# Tuning an antibody against a Tetrasphaera DUF2505 protein

The target was a DUF2505 domain-containing protein from Tetrasphaera, possibly a single domain of it.

Target sequence: MRITESADLAGTPDEVFALRATEAFQDEKCLRTSPREHTVAVDEQGERTILRTTRAMPTHNLPDAARSMVGDELILDEVQDWGPPAADGSRRAQVTIKVHGAPISLAGTLKVYPTADGSHQALEADLKAKVPFIGGKIEKAAAPAISHGFDLEAEIINDWLAAGR

The binder began as this antibody Fv: VH: QVQLVQSGAEVKKPGASVKVSCKAFGYTFTDYIMHWVRQAPGQGLEWVGWIWIEDGYANYAQKFQGRVTMTRDTSISTAYMELSRLRSDDTAVYYCARSLFGLSRMDIWGQGTMVTVSS VL: DIQMTQSPSSVSASVGDRVTIACRASESIRIDLNWYQQRPGKAPQLLIYAASFLQSGVPSRFSGSGSGTDFTLTINSLQPEDFATYYCQQNDDLPLTFGGGTKLEIK

Co-folded model of the target and the binder:
């Protein structure tokens, strides 16, 4: 299933990146989803910055189709692999989200472009559940959560910019 | 504007059933869970159950299992709760409330529907 | 089931006062706690989620804290509109459960 999302951000691509690429920001992003446990890491590898989060989520809140796939515990591994600024001032990351122990994943690109009033963020990704007969149902059930996760991250960025952080 | 509008007050006799409706406005109905929460007069809040709007999967508190049915009609953005074999202690205001997938924080509530079961 | 215990059951305070309301879970719920305000004759409204994050549009005089089993809601500088009943609610496990409520009366 194809996922496309966009949001306007109140800061430049560099200002947005400076906030996002911190343990404090990634920690708040995870905590706002009420995980049972989570970890965050920011790893600089040359000109790349790799943002890693792991969240153990409750399963009682899942639709029946998704619950039968993940069992007792939902563990989400997210990686954002940010490259250096492009010549036009934009930044991009390769984004993956994987469900531990299940054939459910998202892979795509997150881009932040400069605009007159700040920047524009766009997600373009593919969500796949490689499960015979019900994979399409699982993708459809999970797609709203991925879209809302993107919106939440954009909201936190704008909240932090407004607070001068 | 995001809102939930519930059906009007009901007066029922013991042993009857009631079906309360909750119509959603201003958001994508199928992206959310709908909770039902009741409040007896002068008492606290009690969770009845939820329905996942997209697929219609419902989960009920054990206390209501076998007496409650939660359904929805996505063509008119409406959720329903039906409670059968009514007793006098089912007299309460019944609220619908939405939550975002996987979070179960009830951010928008209906105005409530008073259900009175006369003894 | 996870039992939620609120204290006090009621409190009287004056406009401008600081009030603290406690909520205790029967087992660890980490930070998976919400706070709701219910004004007389109205539906509940979400104030705080994940123990400490303010819902959009909620005044900054409200704050939440705690993790594990012990949580608090604090209202700084009480206003007349804060006259209400306050409920905590856990989302760690089914059934979802609420505290018994704390009625705040303003004198």
């Amino acid at each position: 299933m194809r996922i496309t999302e966009s949001a306007d951000l109140a800061g430049t691509p560099d200002e947005v990146f400076a906030l996002r690429a911190t343990e404090a920001f990634q920690d708040e992003k995870c905590l706002r989803t009420s995980p049972r446990e989570h970890t965050v890491a920011v790893d600089e590898q040359g000109e790349r910055t790799i943002l890693r989060t792991t969240r153990a989520m409750p399963t009682h809140n899942l639709p029946d189709a998704a619950r039968s796939m993940v069992g007792d515990e939902l563990i989400l591994d997210e990686v954002q692999d940010w490259g250096p600024p492009a010549a036009d001032g934009s930044r991009r990351a390769q984004v993956t989200i994987k469900v531990h122990g299940a054939p459910i994943s998202l892979a795509g690109t997150l881009k932040v472009y400069p605009t007159a009033d700040g920047s524009h963020q766009a997600l373009e990704a593919d969500l796949k559940a490689k499960v015979p007969f019900i994979g399409g149902k699982i993708e459809k059930a999970a797609a709203p959560a991925i879209s809302h996760g993107f919106d939440l991250e954009a909201e936190i960025i704008n909240d932090w910019l407004a607070a001068g952080r | 504007q995001v809102q939930l509008v519930q059906s009007g007050a009901e007066v029922k006799k013991p042993g009857a059933s009631v079906k309360v409706s909750c119509k959603a406005f201003g958001y994508t109905f199928t992206d959310y869970i709908m909770h039902w929460v009741r409040q007896a007069p002068g008492q606290g809040l009690e969770w009845v159950g939820w329905i996942w709007i997209e697929d219609g999967y419902a989960n009920y508190a054990q206390k209501f299992q076998g007496r409650v049915t939660m359904t929805r009609d996505t063509s008119i953005s409406t959720a329903y709760m039906e409670l059968s074999r009514l007793r006098s202690d089912d007299t309460a205001v019944y609220y619908c409330a939405r939550s975002l997938f996987g979070l179960s924080r009830m951010d928008i509530w209906g105005q409530g529907t008073m259900v009175t079961v006369s003894s | 089931d996870i039992q939620m215990t609120q204290s006090p059951s009621s409190v009287s305070a004056s406009v401008g006062d600081r009030v603290t309301i406690a909520c205790r879970a029967s087992e660890s719920i980490r930070i998976d706690l919400n706070w709701y305000q219910q004004r007389p004759g109205k539906a509940p409204q979400l104030l705080i989620y994940a123990a400490s994050f303010l819902q959009s549009g909620v005044p900054s005089r409200f704050s939440g804290s705690g993790s594990g089993t012990d949580f608090t809601l604090t209202i700084n500088s009480l206003q007349p509109e804060d006259f209400a009943t306050y409920y905590c609610q856990q989302n760690d496990d089914l059934p979802l459960t609420f505290g018994g409520g704390t009625k705040l009366e303003i004198k």

The target's site comprised a loop from H60 to P63, a stretch from E28 to R36, and a helical surface around K140 to H148. Numbering is sequential along each chain and follows no antibody convention. All structures and binding outcomes came from computation, not measurement. Each variant was built from, and compared with, the best design so far, called the incumbent.

## 1. Light-chain position 53

With F to T at light-chain position 53, the variant was predicted to perform worse than the starting design. F53 had rested against target E28, L31 and R32. Threonine probably covered too little of that surface, though the variant could not be placed reliably.

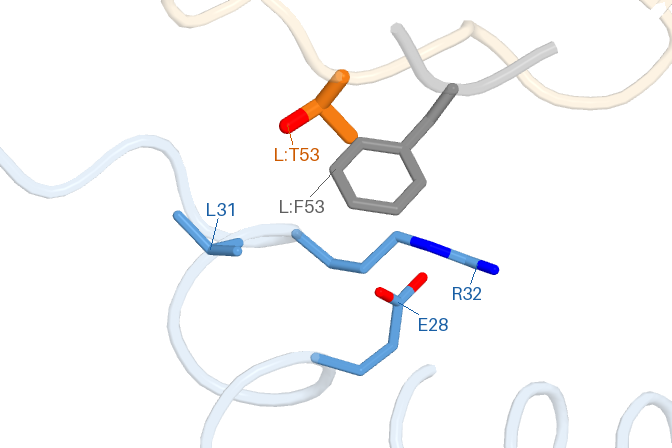
Light-chain F to T at position 53, with the old side chain gray, the new one orange, and target E28, L31 and R32 blue. Throughout, dashed lines are the polar contacts of just the one model drawn; the text counts only contacts that most of the models share.

## 2. Light-chain position 91

N to D at light-chain position 91 showed poorer computed binding. N91 had hydrogen-bonded to target H60 through its backbone. Aspartate could do likewise, so the added charge may have been responsible, but no dependable structure emerged.

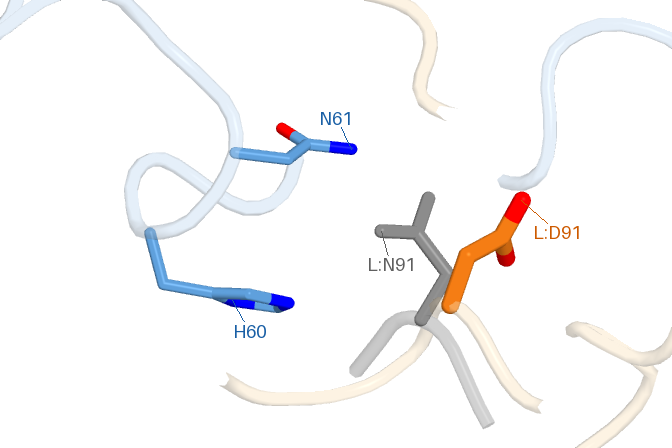
Light-chain N to D at position 91, near target H60 and N61.

## 3. Heavy-chain positions 55 and 101

With heavy-chain D to N at position 55 and F to M at position 101, the binder was expected to bind more weakly. D55 had only grazed target P63, whereas F101 had packed against target L62, P63 and A145. Losing the ring was a plausible cost, but the substitutions were not separated and the new binding geometry was uncertain.

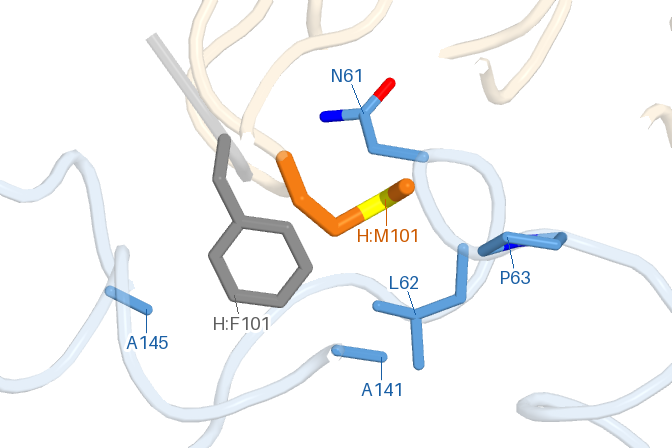
Heavy-chain F to M at position 101, near target L62, P63 and A145.

## 4. Heavy-chain positions 31 and 57

Heavy-chain D to V at position 31 and Y to E at position 57 performed worse than the incumbent in prediction. D31 had lain against target P144, and Y57 against target D64. The variant gave no reliable contacts to explain the decline.

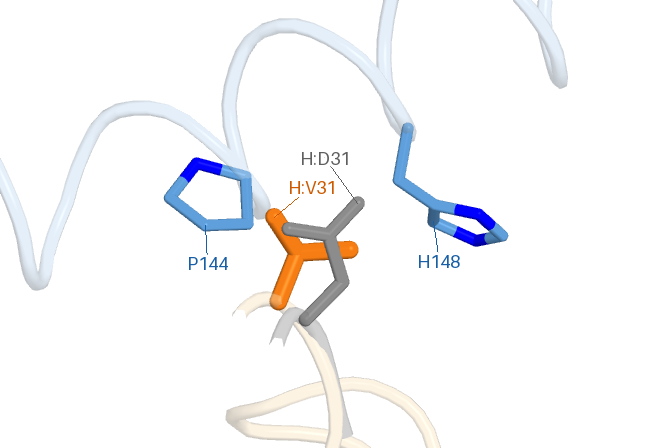
Heavy-chain D to V at position 31, near target P144 and H148.

## 5. Heavy-chain position 103 and light-chain position 50

Heavy-chain L to K at position 103 with light-chain A to V at position 50 showed poorer predicted binding. L103 had contacted target T33, while A50 had brushed target L31 and S34. Either charge or bulk could have interfered, and the modelled complex was too uncertain to say which.

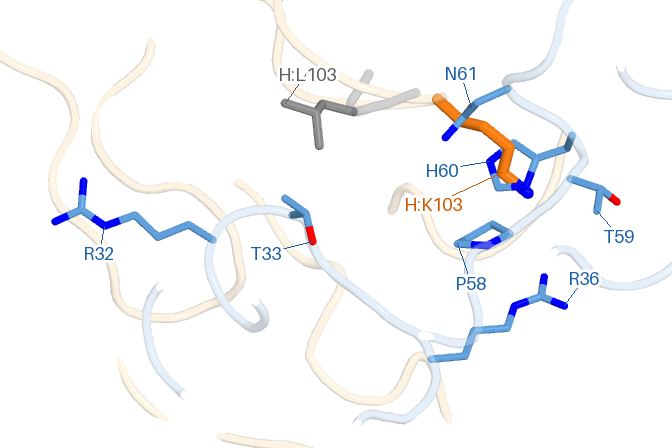
Heavy-chain L to K at position 103, overlaid on the earlier design's pose near target R32, T33 and R36.

## 6. Heavy-chain position 57

With Y to D at heavy-chain position 57, the binder was predicted to bind far more strongly, and it became the incumbent. Tyrosine had simply leaned on target D64, whereas aspartate hydrogen-bonded to that residue's backbone. This brought two negative charges close together, but a well-placed bond from a short side chain apparently outweighed the repulsion.

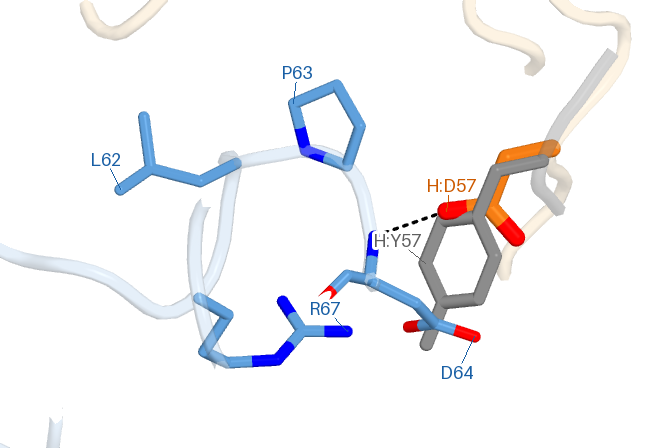
Heavy-chain Y to D at position 57, near target P63, D64 and R67.

## 7. Heavy-chain positions 100 and 101

Heavy-chain L to Y at position 100 and F to Y at position 101 outperformed the incumbent in prediction, and both were kept. Y100 retained leucine's contact with target H148. Y101 gave up target L62, kept P63 and A145, reached A141 and P144, and hydrogen-bonded to the A141 backbone. This broader hold on the helix may have helped, although neither substitution was tested alone.

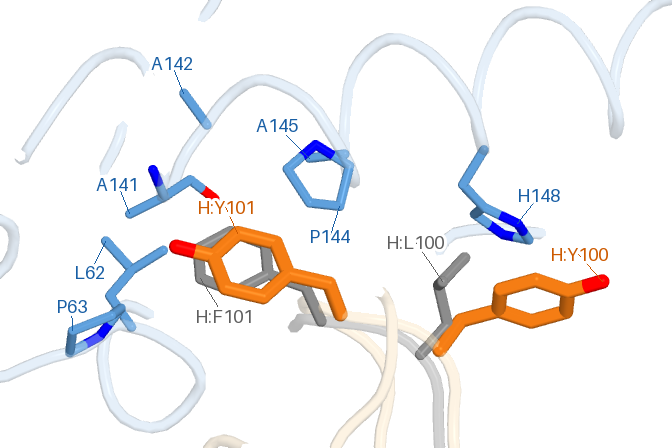
Heavy-chain L to Y at position 100 and F to Y at position 101, near target P63, A141, P144 and H148.

## 8. Heavy-chain positions 52 and 101

Heavy-chain W to Q at position 52 with Y to F at position 101 showed far poorer computed binding. W52 had covered target N61, L62 and P63, and Y101 had bonded to target A141. No trustworthy pose resulted, but removing an aromatic ring and a hydroxyl may have loosened the hold on both loop and helix.

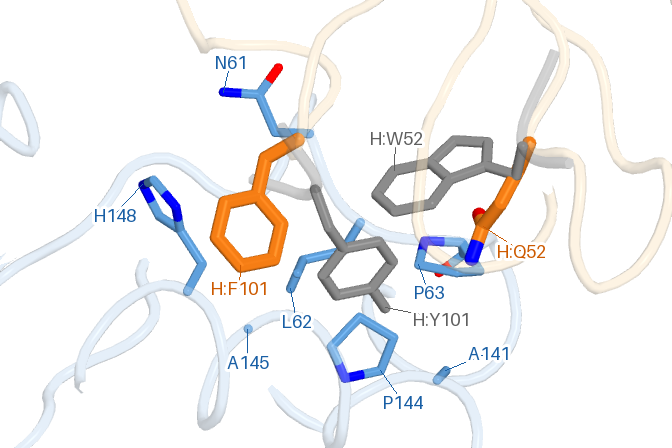
Heavy-chain W to Q at position 52 and Y to F at position 101, overlaid on the earlier design's pose near target N61, P63 and A141.

## 9. Light-chain position 92

With D to Y at light-chain position 92, the binder was expected to bind more weakly. D92 had scarcely reached target R36 and H60, while Y92 made backbone hydrogen bonds to both and packed against R36. Elsewhere, target S34 gained a bond to heavy-chain R105 but lost its bond and packing with light-chain D32. Removing a negative charge near the target's arginine may have cost more than the new contacts repaid.

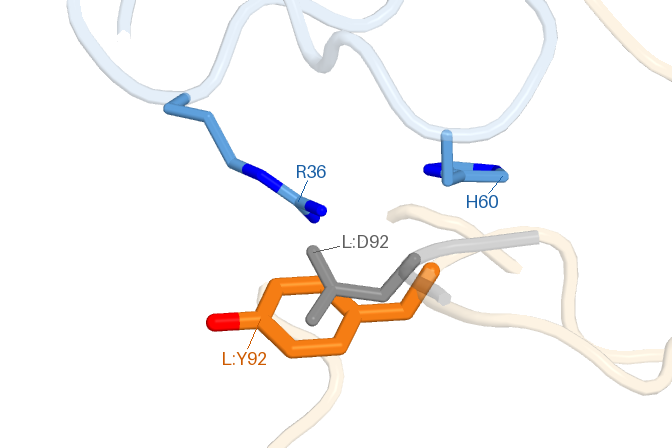
Light-chain D to Y at position 92, near target R36 and H60.

## 10. Heavy-chain positions 52 and 102

Heavy-chain W to Y at position 52 and G to L at position 102 were predicted to perform better, and both entered the incumbent. L102 preserved glycine's backbone bond to target N61 and added packing against target L62, L74 and A145. The smaller Y52 held only target P63.

Heavy-chain Y32 replaced L103 against target H148, light-chain A50 gained target R32, and heavy-chain Y101 lost its packing with target A141. Leucine plausibly filled a vacant hydrophobic space, but the credit belonged to the pair.

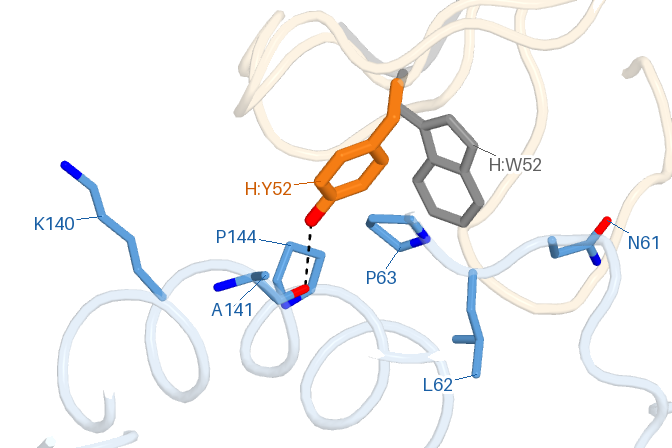
Heavy-chain W to Y at position 52, near target N61, L62 and P63.

## 11. Heavy-chain positions 54 and 101

Heavy-chain E to G at position 54 with Y to F at position 101 showed poorer modelled binding. Glycine lost E54's contact with target K140. F101 gained packing and a backbone bond with target N61 but left P63 and P144. Heavy-chain Y100 picked up target A145, while light-chain A50 lost target R32. Either substitution could have tipped the balance.

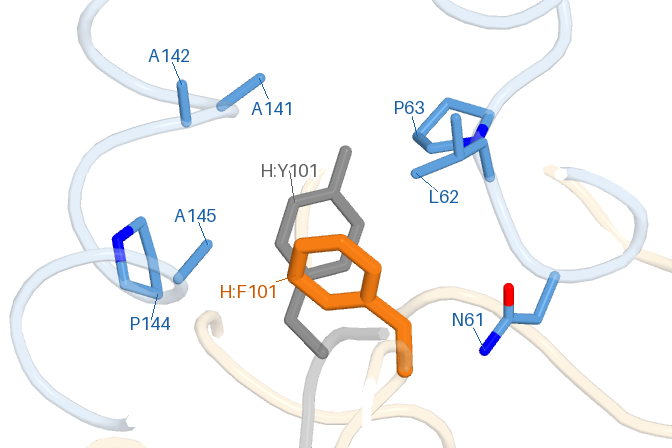
Heavy-chain Y to F at position 101, near target N61, L62 and A145.

## 12. Heavy-chain position 101 and light-chain position 92

With heavy-chain Y to F at position 101 and light-chain D to Y at position 92, predicted binding was far weaker. F101 lost target P144, heavy-chain L102 lost target A145, and light-chain D32 lost its packing with target S34. New contacts, including Y92 with target R36 and heavy-chain Y100 with target P144, apparently did not compensate.

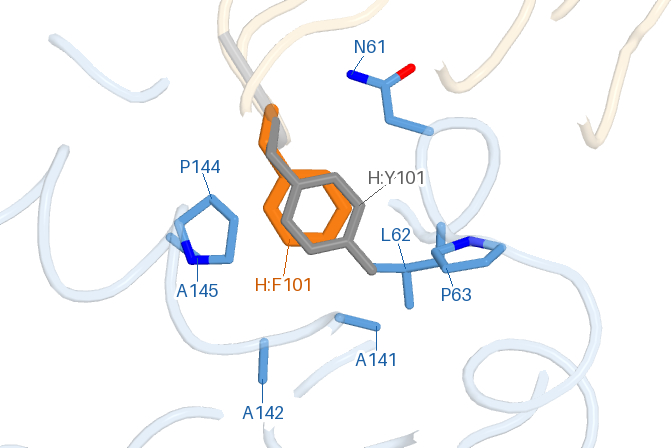
Heavy-chain Y to F at position 101, near target P63, P144 and A145.

## 13. Heavy-chain position 34 and light-chain position 92

Heavy-chain M to I at position 34 with light-chain D to Y at position 92 was predicted to perform worse than the incumbent. Neither residue at position 34 touched the target consistently. Y92 again engaged target R36, while light-chain A50 lost target R32. These contacts did not clearly explain the decline.

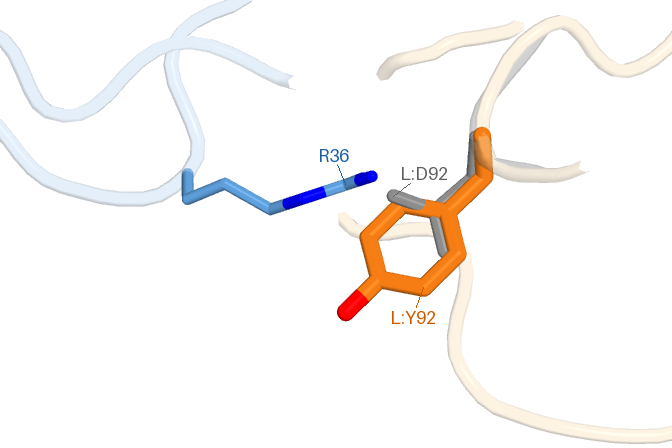
Light-chain D to Y at position 92, near target R36.

## 14. Heavy-chain position 33 and light-chain position 91

Heavy-chain I to T at position 33 with light-chain N to S at position 91 showed far poorer computed binding. T33 lost a faint contact with target N61, and S91 lost the backbone bond to target H60. Light-chain packing against target R32 and S34 also diminished, although heavy-chain Y100 gained bonds to the target helix. The smaller side chains may have supported the binding loops less well.

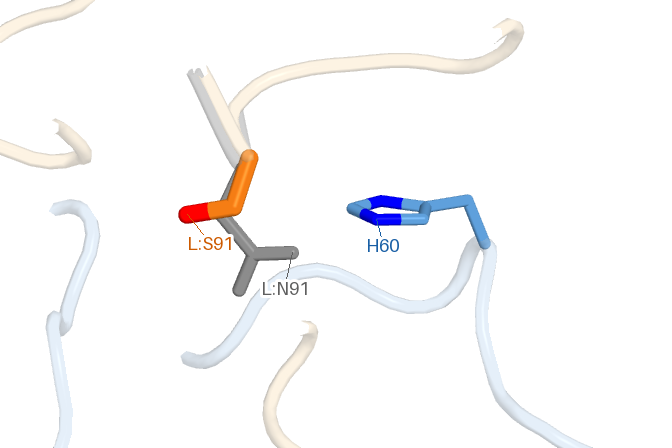
Light-chain N to S at position 91, near target H60.

## 15. Light-chain position 92

With only D to Y at light-chain position 92, the binder was expected to bind more weakly than the incumbent. Tyrosine replaced glancing contacts with packing and a backbone bond to target R36, and light-chain A50 again lost target R32. The lost charge remained a plausible cause. Variant 12 had fallen further, suggesting that its phenylalanine at heavy-chain position 101 carried a separate cost.

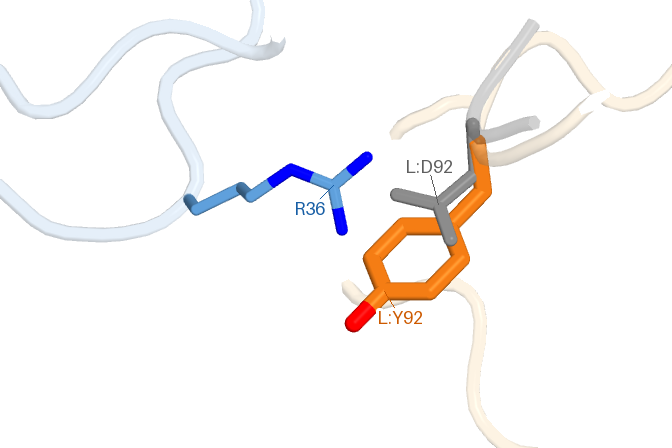
Light-chain D to Y at position 92, beside target R36.

## The resulting design and what the target favored

Variant 10 was the best overall, with far better predicted binding than the start and a moderately confident interface. It carried heavy-chain Y52, D57, Y100, Y101 and L102, with the light chain unchanged.

Final sequence: VH: QVQLVQSGAEVKKPGASVKVSCKAFGYTFTDYIMHWVRQAPGQGLEWVGWIYIEDGDANYAQKFQGRVTMTRDTSISTAYMELSRLRSDDTAVYYCARSYYLLSRMDIWGQGTMVTVSS VL: DIQMTQSPSSVSASVGDRVTIACRASESIRIDLNWYQQRPGKAPQLLIYAASFLQSGVPSRFSGSGSGTDFTLTINSLQPEDFATYYCQQNDDLPLTFGGGTKLEIK

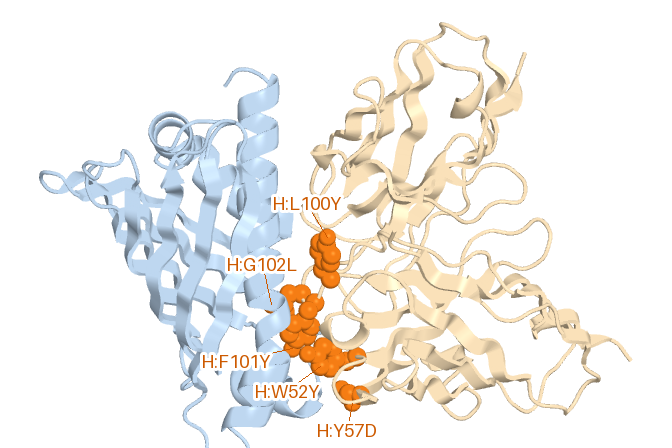
The final complex, with the target pale blue, the binder pale orange and the substituted side chains as orange spheres.

On the heavy chain, the predictions most clearly favored a short hydrogen-bond acceptor, aspartate, at position 57, facing the backbone of target D64. Paired substitutions supported tyrosine at 101 and hydrophobic leucine at 102 between the target's loop and helix, with aromatic rings at 52 and 100 against target P63 and H148.

On the light chain, they favored keeping aromatic F53, neutral N91 beside target H60, and acidic D92 near target R36. The choices to avoid were threonine at 53, aspartate at 91 and tyrosine at 92, even though that tyrosine added contacts. Less directly, the predictions also argued against returning heavy-chain Y101 to phenylalanine.